A binder for the HEPN domain-containing protein from Methanoculleus faces a mixed chemical surface. The site is largely helical, with aliphatic and aromatic side chains interspersed among lysines and acidic residues. Covering the nonpolar groups sheds water favorably, but any charge buried along with them needs a partner.

The target sequence is: MSYKFQACLSRRGVVKRPASRATVERELAEAKGDLDSAKKSLLESDYKWTIIKAYYSMFHACKSLLFSAGYVEKSHECLIAAIEELFTDRGILPPAIVSDLR

The starting design, a 64-residue minibinder, is: SIRERIKELLEEYKEFRKELEERMKKIDKGAAELLEIAYLFIDLVIIILEEFLEEADEEEEKNQ

Predicted structure:
Amino acid sequence: MSYKFQACLSRRGVVKRPASRATVERELAEAKGDLDSAKKSLLESDYKWTIIKAYYSMFHACKSLLFSAGYVEKSHECLIAAIEELFTDRGILPPAIVSDLR
Amino acid sequence: SIRERIKELLEEYKEFRKELEERMKKIDKGAAELLEIAYLFIDLVIIILEEFLEEADEEEEKNQ
Repeated sequence: MSYKFQACLSRRGVVKRPASRATVERELAEAKGDLDSAKKSLLESDYKWTIIKAYYSMFHACKSLLFSAGYVEKSHECLIAAIEELFTDRGILPPAIVSDLR
Repeated sequence: SIRERIKELLEEYKEFRKELEERMKKIDKGAAELLEIAYLFIDLVIIILEEFLEEADEEEEKNQ
């Protein structure tokens, strides 16, 4: 268990909470909706909006995975830490993504 | 199933990644640098979903 994930658990930045199948599916639908919006923004050459929608699509997809594992995040930092611990072999997510969350 | 929904979404992310790659070749450098940020997010989620599906497949194999 990484120090980042341990710190998130200790300060309740992520907590154990069972999620229903419907809750997981709702986050997946949000991810798809934001992806569809990113596609439309790209067609309109709205590149800043394309970035924003791509980010939120990723955010909701990650939440769906976390919820399926029985956790709920309270911050974006702890979402990233939880995804690295639970679903990646090497913890290779860039720290710069976390620092860009304002 | 949730896994099937994730596989479908993963394919859509891969299609969008390809669309971003194609568009970045056609637009000016400044706009392409902006789209590289979107590409980063899409590439990361593809990696995460692929690793999730690999782990799910391994777990299923142990139960067989």

The binder's first helix runs along the target from R21 to L42, while its second crosses target Y47, I51, M58, L65 and F87. Each design makes substitutions in the incumbent, the best binder so far, and is compared with it. All structures and binding outcomes here are computational predictions, not measurements.

## Design 1

I2K/E19Q/E55R is predicted to be tolerated. Binder K2 gives up the isoleucine's packing against target R21, V24, E25 and L28, while Q19 stays peripheral. Binder R55 adds hydrogen bonds to the backbone of target L86 and T88, so gains and losses may cancel. The starting design remains the incumbent.

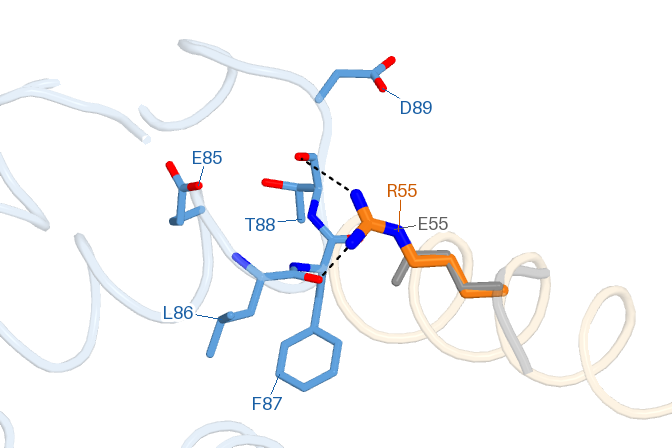
E55R beside target L86, F87 and T88, with the old side chain gray, the new one orange and target residues blue. In every panel, a dashed line is a polar contact in that particular model; the description keeps to bonds found in a majority of the models.

## Design 2

L9V/E19T/F52W is also predicted to be tolerated. Binder V9 contacts target L28 in place of K32, and T19 only grazes target L42. The larger binder W52 leaves target F87 but keeps L65 and reaches V24, L28, S64 and S68. This exchange of surfaces brings no net gain and is not retained.

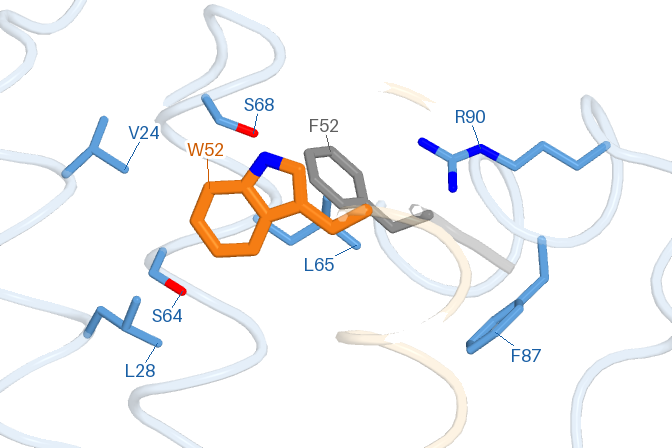
F52W with target V24, L28, L65 and F87.

## Design 3

For R5K/E19Y/I37M, the prediction is no appreciable change. Binder K5 settles against target E25, Y19 covers target L42 and L43, and M37 preserves the contact with target I51. Extra coverage at the rim appears to be worth little, and the incumbent stands.

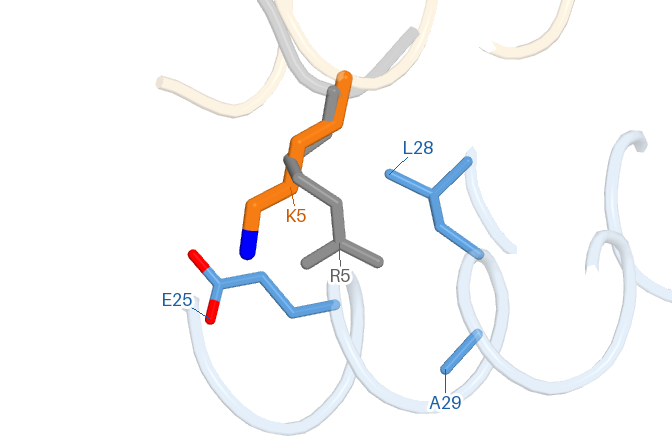
R5K near target E25, L28 and A29.

## Design 4

R5Q/F41Y/V45I is predicted to be advantageous. Where the arginine only brushed the target, binder Q5 hydrogen-bonds to target E25. Binder Y41 keeps target Y55 and M58 but loses I51 and A54, and I45, one carbon larger than valine, extends from target M58 to A61. The new hydrogen bond and fuller packing could both contribute, though neither is tested alone. This design becomes the incumbent.

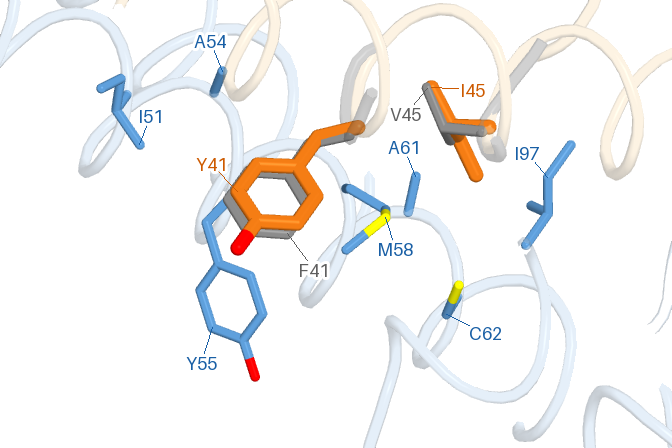
F41Y and V45I with target A54, Y55, M58 and A61.

## Design 5

L49I/F52Y/E55Q is predicted to be tolerated. Binder I49 loosens its contact with target L65, while Y52 holds target L65 and F87 and adds S68. Binder Q55 removes a negative charge near target D89 and hydrogen-bonds to the backbone of target L86. Poorer packing may offset the polar gain, and nothing is carried forward.

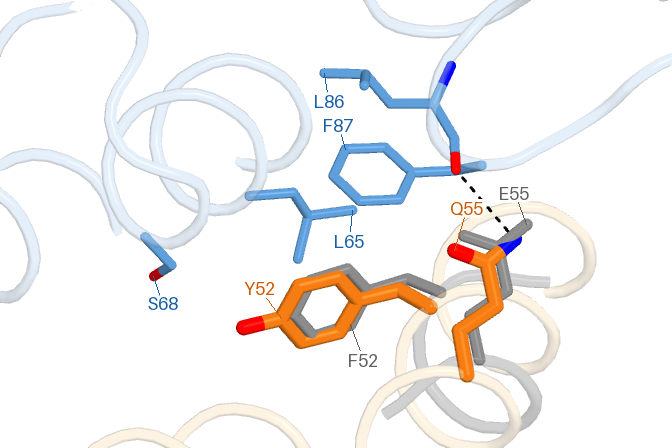
F52Y and E55Q with target L65, S68, L86 and F87.

## Design 6

The predicted effect of F16Y/I47T/Q64M is neutral. Binder Y16 keeps the ring against target L35, A38, K39 and L42, adding a hydrogen bond to the backbone of target A38. Binder T47 meets target I92, and the terminal M64 has no lasting partner. The hydroxyl may merely trade water for a similar bond. The incumbent is unchanged.

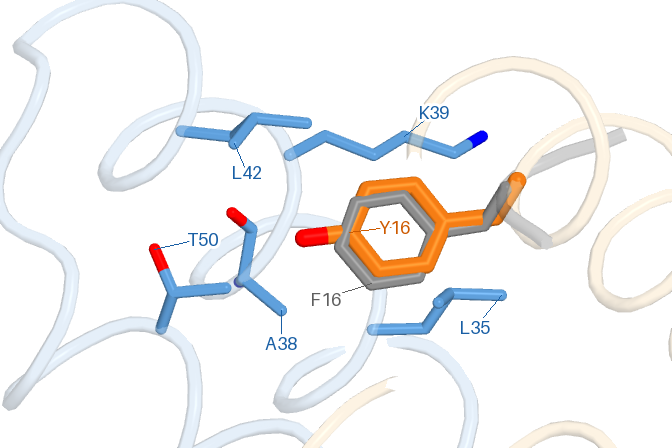
F16Y with target L35, A38, K39 and L42.

## Design 7

L20I/L44Q/Q64E is predicted to be tolerated. Binder I20 draws back from target L42, and E64 remains unengaged. Binder Q44 still touches target M58 but replaces packing against L93 and I97 with contact to I92 and hydrogen bonds to the backbone of G91 and L93. Position 44 thus seems able to use polar partners too, although the design is not kept.

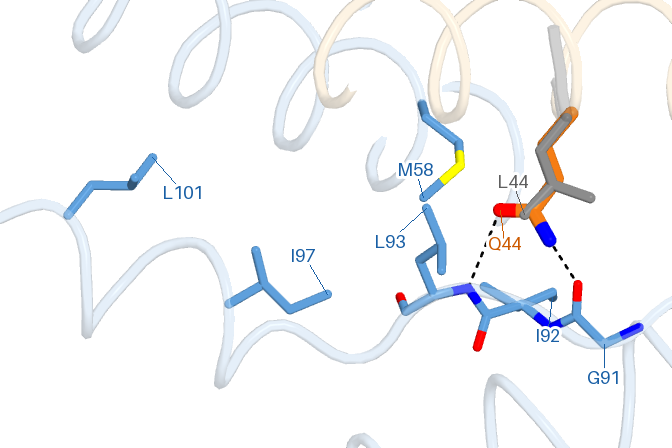
L44Q with target M58, G91, I92, L93 and I97.

## Design 8

L9K/E19D/L35F is predicted to be severely damaging. No reliable arrangement of the complex emerges, so only the old contacts offer clues. Binder L9 lies against target K32, where a lysine could be repelled, and binder L35 fits among target L42, Y47 and T50, where a ring could be crowded. The peripheral position 19 is a less likely cause. The design is discarded.

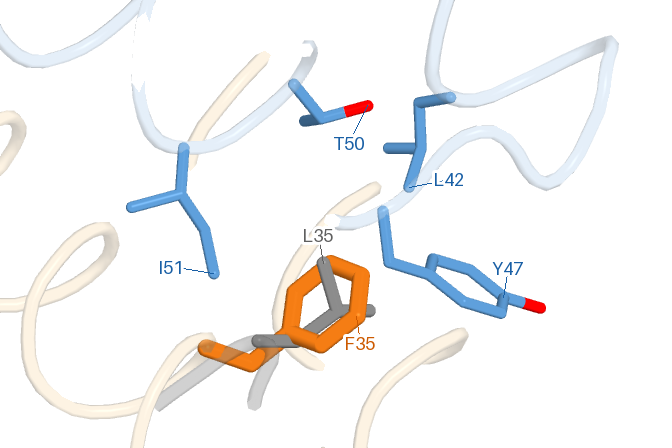
L35F with target L42, Y47, T50 and I51.

## Design 9

A large, damaging effect is predicted for L20H/R23N/F52L. Binder H20 loses target L42, and the short N23 forfeits the arginine's hydrogen bond to that residue's backbone. Binder L52 keeps target L65 but loses F87, without the added reach of tryptophan. Loosening both ends of the interface together may explain the loss, and the incumbent stays.

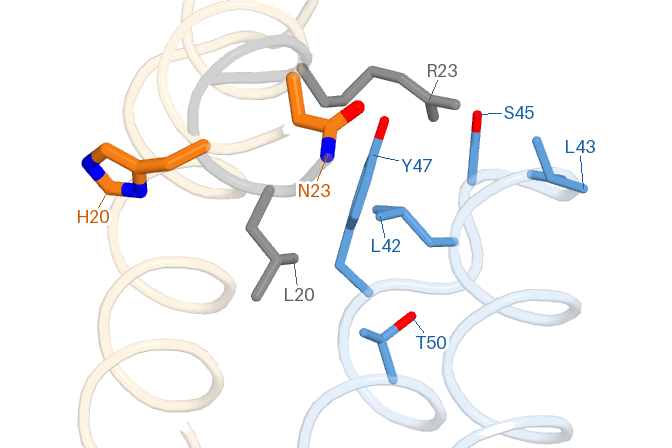
R23N and L20H near target L42, L43, S45 and Y47.

## Design 10

Y13F/L34A/A38G is predicted to be tolerated. Binder F13 loses the hydrogen bonds to target S57 but still lies against target L35, S57 and A61. Binder A34 and G38 largely withdraw from target Y47, T50 and I51. The contacts do not explain why these losses cost so little. None is retained.

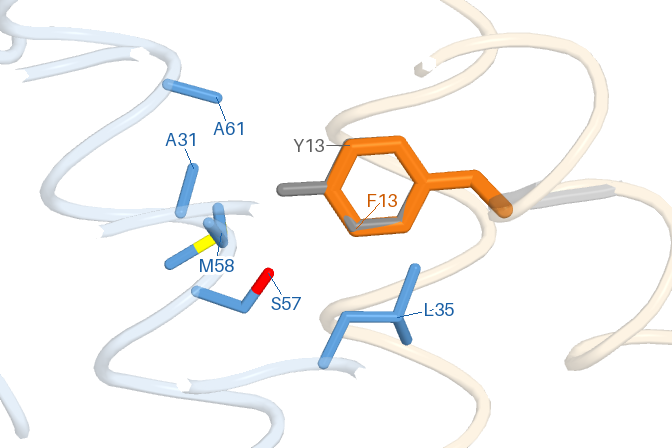
Y13F with target L35, S57 and A61.

## Design 11

With E19M/I37E/F52Y, predicted binding is essentially unchanged. Binder M19 rests on target K39 and L42, and Y52 preserves the aromatic contact with target L65 and F87. Binder E37 still touches target I51, plausibly through its methylenes with the carboxylate left in water. The incumbent holds.

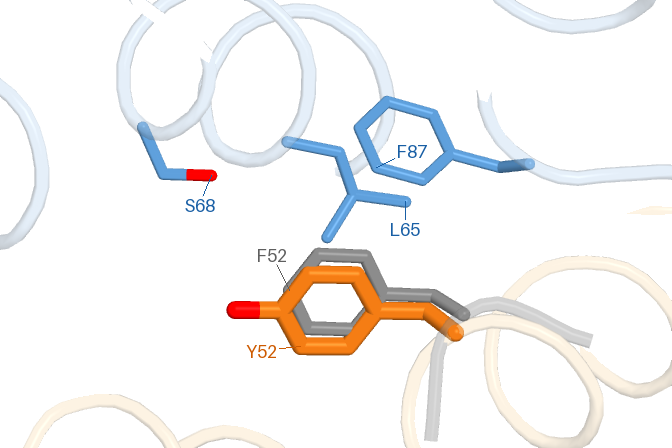
F52Y with target L65, S68 and F87.

## Design 12

L40G/L44Y/E55Q is predicted to be advantageous. Binder position 40 has no persistent target contact before or after. Binder Y44 keeps target M58 and exchanges L93 and I97 for P95, whose ring suits an aromatic partner. Binder Q55 drops the charge near target D89 and hydrogen-bonds to the backbone of target F87. Since E55Q brought no net gain in design 5, the benefit may depend on tyrosine or on the combination. This becomes the new incumbent.

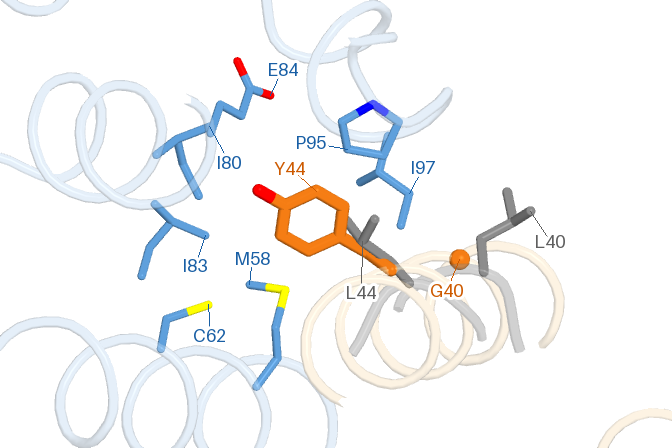
L44Y and L40G with target M58, E84, P95 and I97.

## Design 13

Y13M/I27V/A31K is predicted to be tolerated. Binder M13 contacts target L35 and S57 without hydrogen bonds, again suggesting that the tyrosine hydroxyl is dispensable. Binder V27, in the connecting loop, recedes from target Y47, while K31 maintains contact with that ring. The substitutions are not adopted.

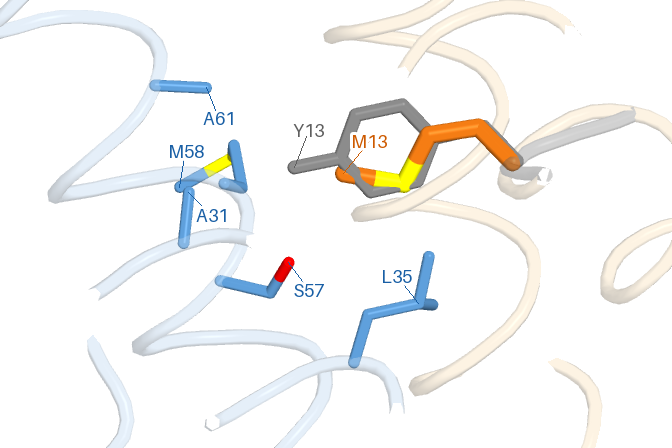
Y13M with target L35, S57 and A61.

## Design 14

No real change is predicted for R3K/E36L/F52Y. Binder positions 3 and 36 make no sustained contact with the target, and Y52 occupies the phenylalanine's place against target L65 and F87. Binder Y44 gains a hydrogen bond to target E84, but the design does not displace the incumbent.

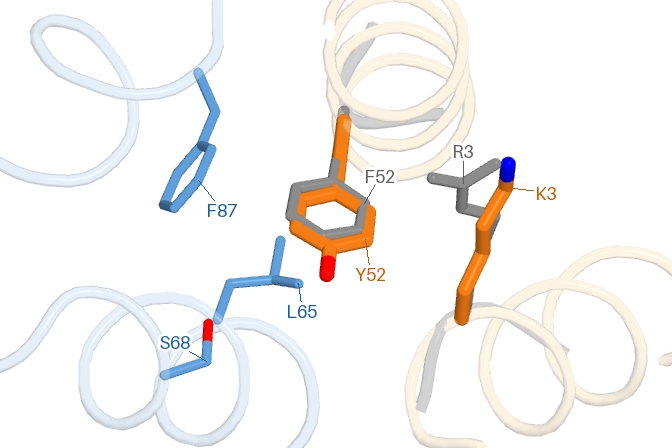
F52Y and R3K, with target L65, S68 and F87.

## Design 15

Y13A/A31D/L35V is predicted to be tolerated. Binder A13 only skims target L35, D31 stays against target Y47, and V35 keeps target Y47 while losing L42 and T50. The binder shifts, bringing its E12 onto target L35 and moving its Y44 from target P95 to A96. This resettling may compensate for the smaller side chains. The incumbent remains.

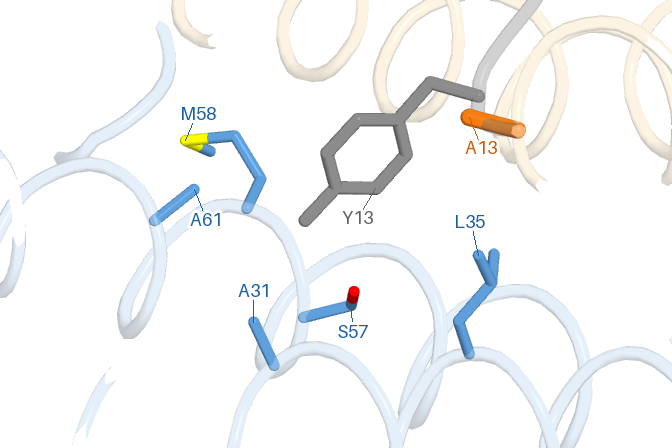
Y13A near target L35, S57 and A61.

## Design 16

Y13F/E19S/Y41D is likewise predicted to be tolerated. Binder F13 behaves as in design 10, and S19 remains at the edge of target L42. Binder D41 loses target A54 but still touches Y55 and M58. Why an acid is accepted here is unclear, but the ring at 41 appears not to be essential. The design is not kept.

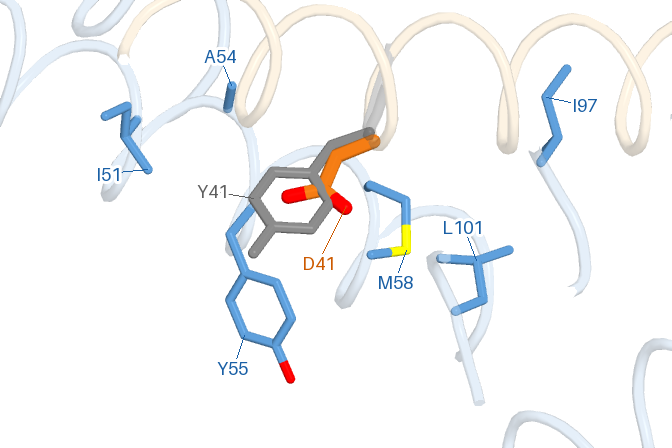
Y41D with target A54, Y55 and M58.

## Design 17

L35M/I42R/E51D is predicted to be strongly damaging. Binder M35 trades target L42 for I51, and neighboring binder L34 loses target Y47 and I51. Binder R42 abandons the isoleucine's contact with target A54. Binder D51 leaves target T88 and forms a salt bridge with R90, but approaches acidic D89. A long, charged side chain at the nonpolar center is a plausible cause, though not an isolated one. The incumbent is retained.

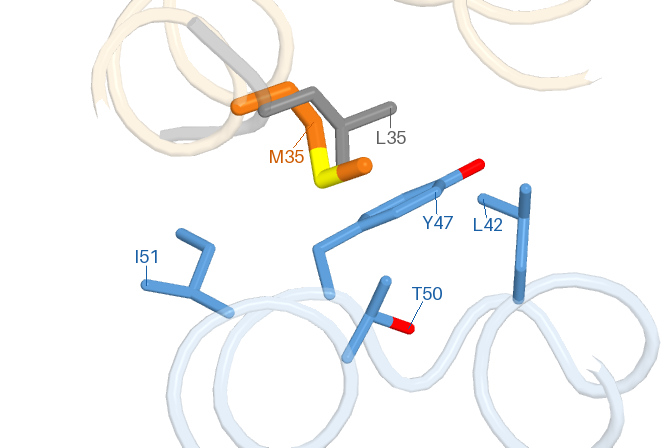
L35M with target L42, Y47, T50 and I51.

## Design 18

The prediction for I2K/E12R/Y13E is again severely damaging, and the binder cannot be placed with confidence. Binder E12 bridges target K32 and K39, so arginine would turn attraction into repulsion, despite nearby target D36. Binder E13 would put a charge against target L35 and A61, where only uncharged replacements have been tolerated. I2K was accepted in design 1 and is less suspect. This design is rejected.

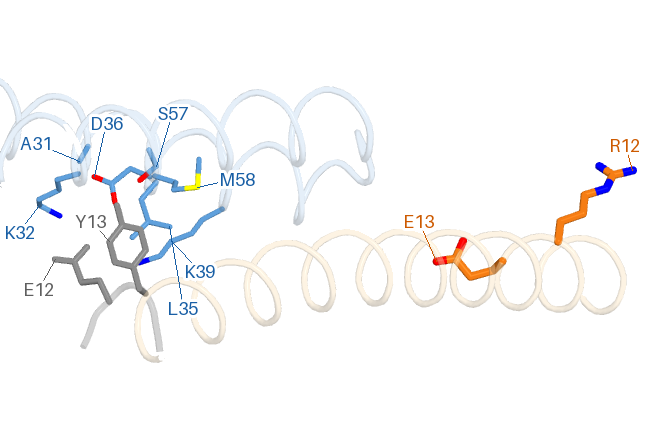
E12R and Y13E, laid onto the earlier design's pose, with target K32, L35, D36, K39 and S57.

## What the target asks of a binder

The best design overall is design 12, which combines R5Q/F41Y/V45I with L40G/L44Y/E55Q and is predicted to bind better than the start, with a confidently modelled interface.

Its sequence is: SIREQIKELLEEYKEFRKELEERMKKIDKGAAELLEIAYGYIDYIIIILEEFLEQADEEEEKNQ

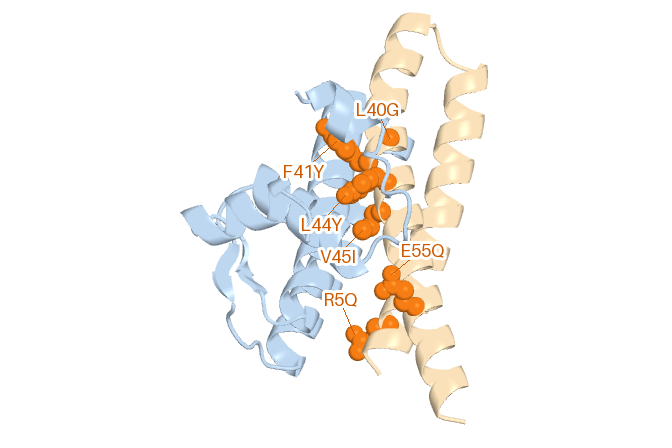
The final complex, with the target pale blue, the binder pale orange and side chains that differ from the start as orange spheres.

Because substitutions always come in groups, preferences at single positions are inferences. On the binder's first helix, the predictions favor an acid at 12 between target K32 and K39, an uncharged residue at 13, and an aromatic ring at 16. They also favor aliphatic residues at 9 and 20, with arginine at 23 reaching the backbone of target L42.

On the second helix, they favor leucine or valine at 35 against target Y47, isoleucine at 42 and 45 over target A54, M58 and A61, and an aromatic residue at 52 against target L65. Glutamine at binder 5 and 55 and tyrosine at 44 belong to the advantageous combinations, while binder positions 19, 37 and 41 accept varied chemistry.

The predictions disfavor combinations that place positive charge beside the target's lysines, put charge at binder 13 or 42, bring phenylalanine or methionine to binder 35, or release target L42 and F87 together.